The target was a BrnT family toxin from Cyanophyceae.

Target sequence: MTIFMQFREFDWDQSKRYSNIEKHRIDFAAVPPIFDGHCLIREDNRQDYQEIRMCLLGQLNGIICYVVYTIRGETCRLISARRANERERRKYQESIPQDGDC

Starting antibody Fv (heavy and light chain residues prefixed H: and L:, target residues unprefixed, each chain numbered sequentially): VH: EVQLVQSGAEVKKPGESLKISCKGSGYTFTSYRLGWVRQMPGKGLEWMGDIAPKNSRTTYSEKFKVQVTISADKSISTAYLQWSSLKASDTAMYYCARRIGDDESWNLIALEYWGQGTLVTVSS VL: DIVMTQTPLSLSVTPGQPASISCRSSQSLLLGNTFNSLHWYLQKPGQSPQLLIYKASNRASGVPDRFSGSGSGTDFTLKISRVEAEDVGVYYCSQYTNFRYTFGQGTKVEIK

Every structure and change in binding described here was predicted by a computational model, and none was measured.

The first variant carried L:L31I, in CDR-L1. What the original leucine touched was unknown, because the starting design could not be placed reliably on the target. Predicted binding was stronger with the mutation, and the variant became the running best. The antibody now had a defined position, with L:I31 resting against I41, a strand residue of the target. Leucine and isoleucine are equal in size and similarly hydrophobic, so the gain probably came from shape: isoleucine branches closer to the backbone.

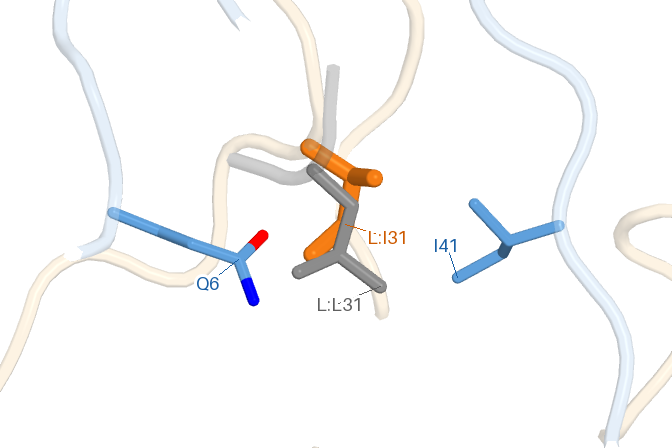
L:L31I near target Q6 and I41, with the old side chain in gray, the new one in orange and target residues in blue. In every panel, a dashed line is a polar contact in that particular model; the text goes by what most predictions agree on, which may be fewer bonds.

At the same position, L:I31H replaced the isoleucine that lay against I41 with histidine. This variant came out far behind in the prediction. It gave no trustworthy complex from which to read new contacts, but a flat, polar ring was plausibly a poor partner for the hydrocarbon side chain of I41. L:I31 stayed.

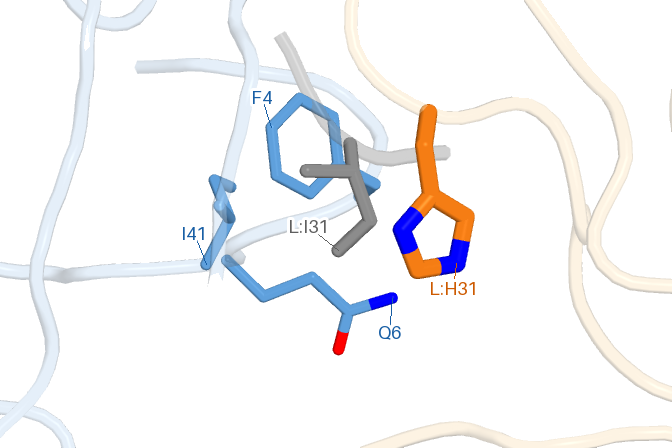
L:I31H with target F4, Q6 and I41.

One residue along, L:G32W put tryptophan in place of a glycine that only grazed the target from F35 to C39. The mutation was predicted to weaken binding greatly and was not kept. The antibody no longer settled into a clear position. The large two-ring side chain may not have fitted the space available, although this said little about whether other side chains could.

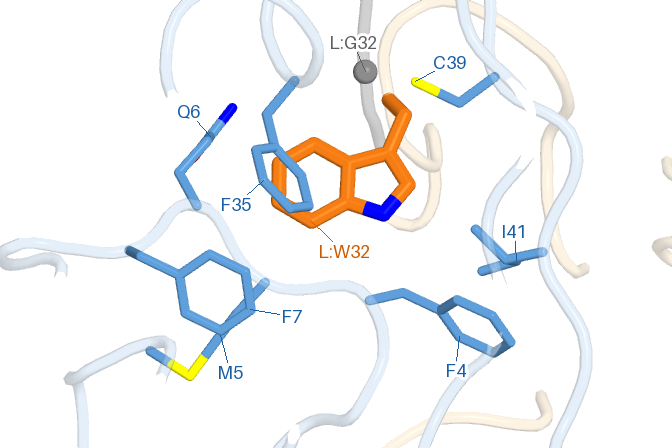
L:G32W among target F4, M5, F7, F35, C39 and I41.

In CDR-H3, H:N107L changed an asparagine that hydrogen-bonded to the backbone of target C39 and I41, lay against L40, and paired its own backbone with that of I41. Predicted binding was far weaker, so the asparagine remained. No dependable arrangement of the complex emerged. Leucine is close to asparagine in size, but its side chain cannot form hydrogen bonds, which suggested that the amide helped fasten the loop along the target strand.

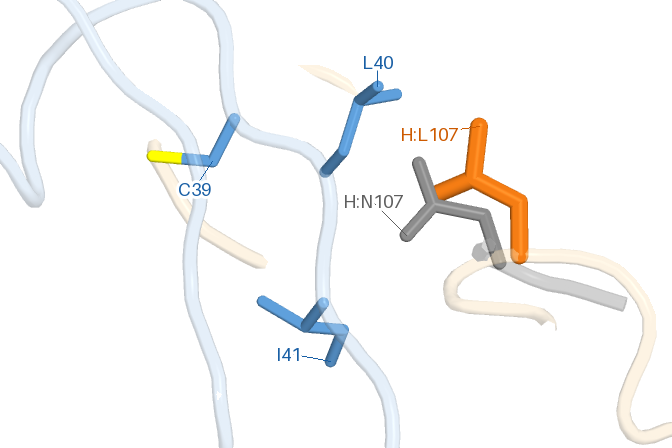
H:N107L laid onto the earlier design's pose, beside target C39, L40 and I41.

The next variant combined H:S105E in CDR-H3 with L:G32Q in CDR-L1. The serine had only brushed I41 and R42, and the glycine had made its faint contact with target F35 through C39. The pair came out far behind the running best in the prediction, and neither mutation was carried forward. The model could not place this variant with any certainty. Both mutations added longer polar side chains, which are costly to bury without partners, but either or both could have caused the loss.

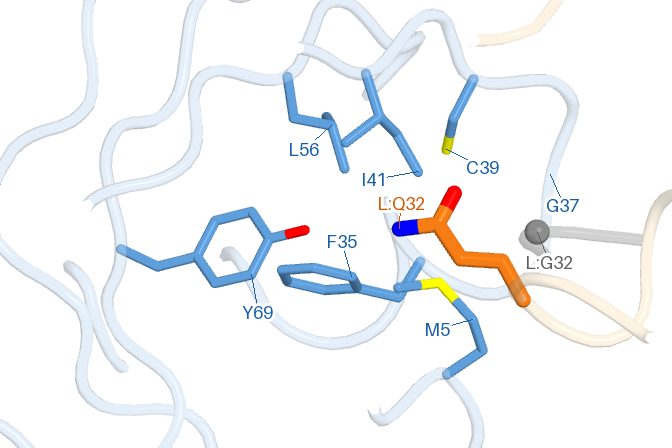
L:G32Q, one of the paired mutations, with target M5, F35, C39, I41 and L56.

H:I109F exchanged a CDR-H3 isoleucine that had no consistent contact with the target for phenylalanine. Predicted binding was far stronger, and this became the running best, with L:L31I retained. The new ring packed against I41 and R42. It probably spanned a gap that the shorter isoleucine had left open, adding nonpolar contact on the strand already held by H:N107.

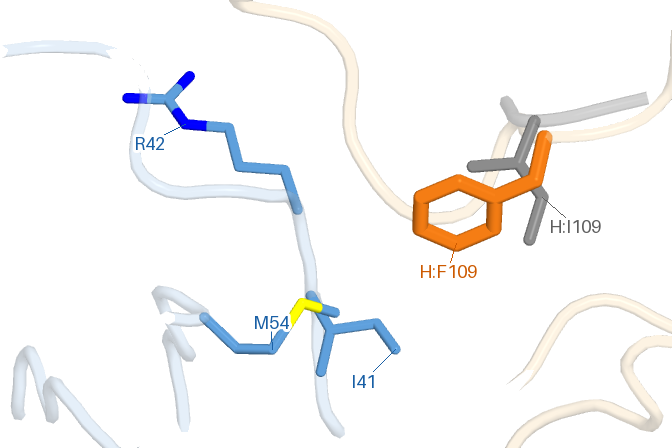
H:I109F with target I41, R42 and M54.

Back in CDR-L1, L:I31K introduced lysine where isoleucine had been touching I41. The variant fell behind in the prediction and was set aside. The lysine lay against M5 and Q6 instead, and the surrounding contacts shifted. L:G32 gained a backbone hydrogen bond with target F35, L:N33 reached I41, and L:N98 bonded to Q6. Meanwhile H:R33 lost its hydrogen bond to N45, H:F109 left R42, and L:T34 lost its bond to the C39 backbone. As with histidine, a polar side chain seemed ill suited to covering I41, and the new contacts apparently did not compensate.

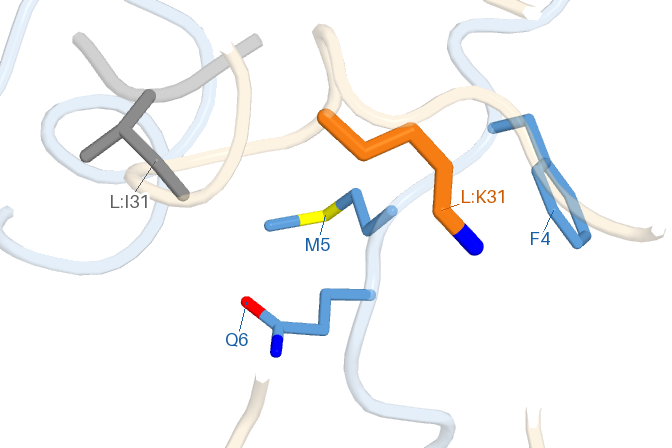
L:I31K near target F4, M5 and Q6, with the old binder laid onto the new pose.

With H:F109Q, glutamine took the place of the ring that rested on I41 and R42. This was predicted to weaken binding sharply, and the phenylalanine was kept. The glutamine only skimmed I41, R42 and E43. Since neither it nor isoleucine packed firmly here, the position appeared to favor a broad aromatic surface.

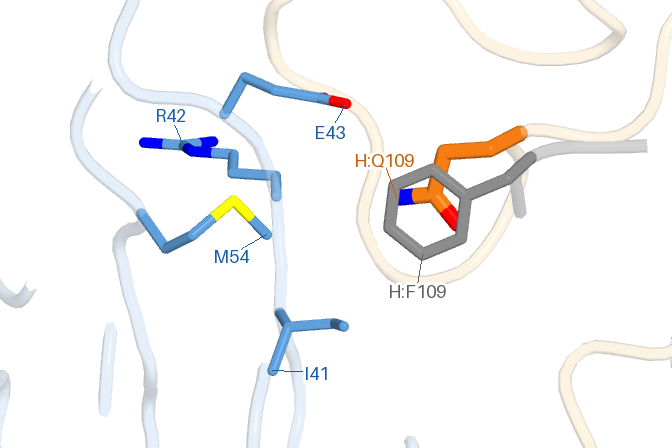
H:F109Q alongside target I41, R42, E43 and M54.

In CDR-H1, H:R33K substituted lysine for an arginine that hydrogen-bonded to N45, in a target loop. The variant came out ahead in the prediction, and the mutation joined the running best. The lysine packed against E43 and formed a salt bridge with it. Both side chains are positive, so the likely difference was geometric, with the compact amine of lysine better placed to meet the glutamate than the wide tip of arginine.

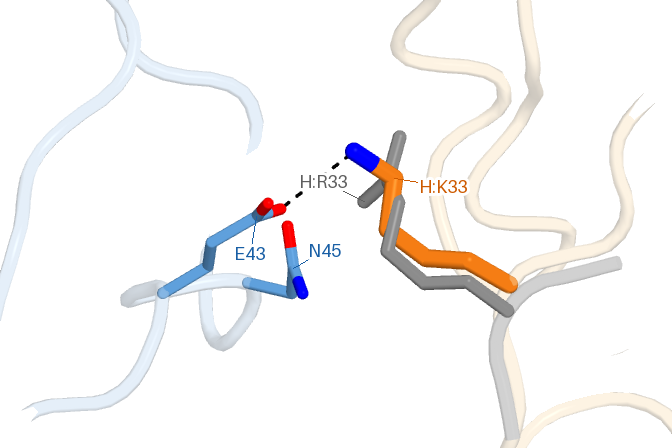
H:R33K with target E43 and N45.

H:W106D placed aspartate at a CDR-H3 position where tryptophan spread across L40, I41, R42, C55, L56, L57 and K91. Predicted binding was weaker, leaving the running best unchanged. The aspartate still touched L40 and formed salt bridges with R42 and K91. Elsewhere, H:D103 gained contact with N45, L:L30 with M5, and L:N33 with the backbone of target F35. However, H:E104 lost its backbone hydrogen bond to R42, H:N107 came away from L40, and L:I31 from I41. The salt bridges probably repaid only part of what the broad packing of tryptophan had provided.

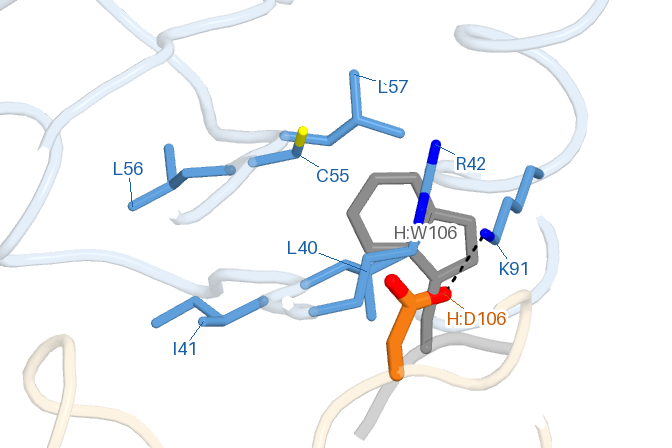
H:W106D with target L40, R42, C55, L56, L57 and K91.

Next door, H:N107D turned the asparagine that bonded to the backbone of C39 and I41 into its acidic counterpart. The prediction put this variant behind, and it was dropped. The aspartate preserved the contact with L40 and the hydrogen bonds to I41, but the bond to C39 disappeared, as did the contact between H:R57 and I52. Asparagine can both donate and accept hydrogen bonds, whereas a charged aspartate side chain only accepts, so the missing donor was the likely cause.

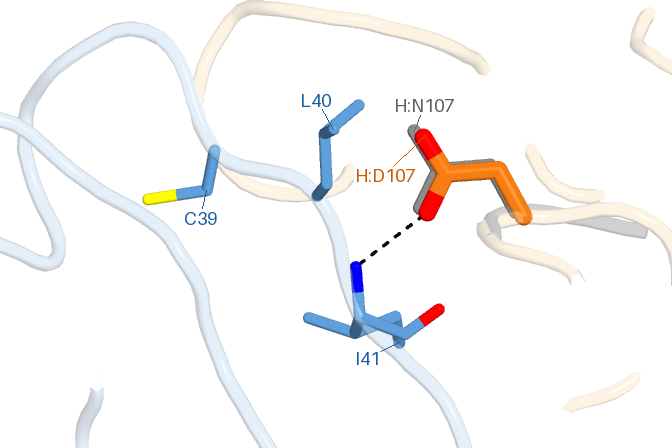
H:N107D beside target C39, L40 and I41.

H:W106N brought a neutral amide to the site where tryptophan covered L40 to R42, C55 to L57 and K91. Binding was predicted to be far weaker, and the tryptophan stayed. This time no convincing complex formed. Like aspartate, asparagine was presumably too small to cover the patch, and it also lacked the charge to recover anything from R42 and K91.

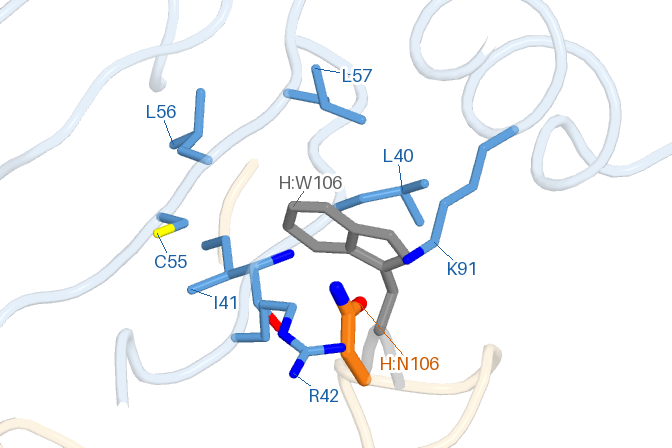
H:W106N with target L40, I41, R42, L56, L57 and K91.

Another variant paired H:N55V in CDR-H2 with L:G32F. The asparagine had hydrogen-bonded to the backbone of N45 and Q47, while the glycine made only glancing contact with target F35, G37, H38 and C39. Together the mutations were predicted to strengthen binding, and both entered the running best. H:V55 lay against Q47 and D48, and L:F32 nestled among target F4, M5, F7, F35, C39, I41 and L56. H:R57 gained a hydrogen bond to the Q47 backbone and L:Y96 met F4, while H:R57 and H:T59 left I52 and L:N98 left I71.

Phenylalanine may have suited this hydrophobic pocket where tryptophan was too large and glutamine possibly too polar. Neither mutation was tested alone, however, so the gain could be credited only to the pair.

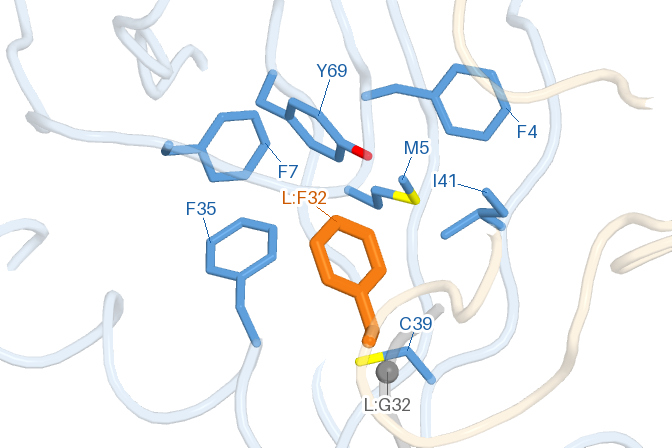
L:G32F among target F4, M5, F7, F35, C39, I41 and Y69.

H:N107Y set a tyrosine where asparagine still touched L40 and bonded to the backbone of C39 and I41. It came out far behind in the prediction and was not retained. The tyrosine packed against L40 and I41 and kept the backbone pairing with I41, but the side-chain hydrogen bonds were gone. L:F35 also lost contact with I41, and H:R57 returned from Q47 to I52. Taken with leucine and aspartate, this suggested that the position depended on the hydrogen bonds of the amide, which extra bulk could not replace.

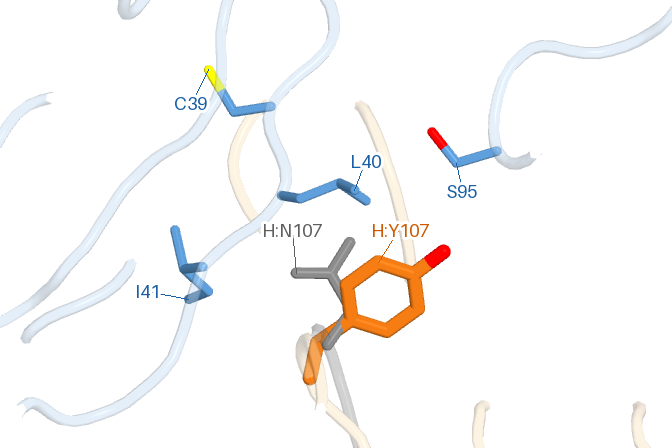
H:N107Y with target C39, L40, I41 and S95.

In CDR-H2, H:A52L enlarged an alanine that scarcely reached N45. Predicted binding was essentially unchanged, and the running best kept its alanine. The leucine made fuller contact with N45, but H:V55 lost touch with D48, so a small gain and a small loss may have cancelled.

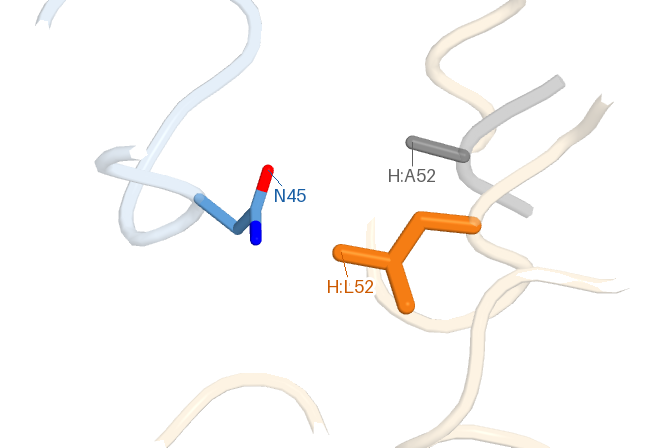
H:A52L next to target N45.

The best design overall therefore carried L:L31I, L:G32F, H:R33K, H:N55V and H:I109F. Its predicted binding was far stronger than that of the start, and its modelled interface was well defined.

Final sequence: VH: EVQLVQSGAEVKKPGESLKISCKGSGYTFTSYKLGWVRQMPGKGLEWMGDIAPKVSRTTYSEKFKVQVTISADKSISTAYLQWSSLKASDTAMYYCARRIGDDESWNLFALEYWGQGTLVTVSS VL: DIVMTQTPLSLSVTPGQPASISCRSSQSLLIFNTFNSLHWYLQKPGQSPQLLIYKASNRASGVPDRFSGSGSGTDFTLKISRVEAEDVGVYYCSQYTNFRYTFGQGTKVEIK

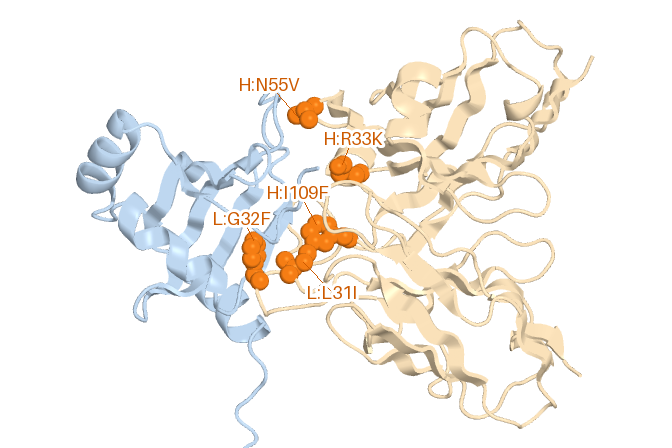
The whole final complex, with the target in pale blue, the binder in pale orange and the side chains that differ from the start as orange spheres.

The predictions favored a binder built around the target strand from L40 to E43. In CDR-H3, that meant tryptophan at H:106 to cover this strand and C55 to L57, asparagine at H:107 to hydrogen-bond with the backbone of C39 and I41, and phenylalanine at H:109 against I41. Lysine was preferred at H:33, where it joined H:R99 in forming salt bridges with E43.

On the light chain, the predictions favored hydrophobic side chains facing F4, M5 and I41: isoleucine at L:31 and, in combination with valine at H:55, phenylalanine at L:32. L:T34, L:F35, L:Y96, L:T97 and L:F99 also lined the modelled interface, though they were never varied. The changes to avoid were polar or charged residues at L:31, glutamine at H:109, tryptophan at L:32, the pairing of H:S105E with L:G32Q, small polar residues at H:106, and replacements at H:107 that gave up its side-chain hydrogen bonds to the target backbone.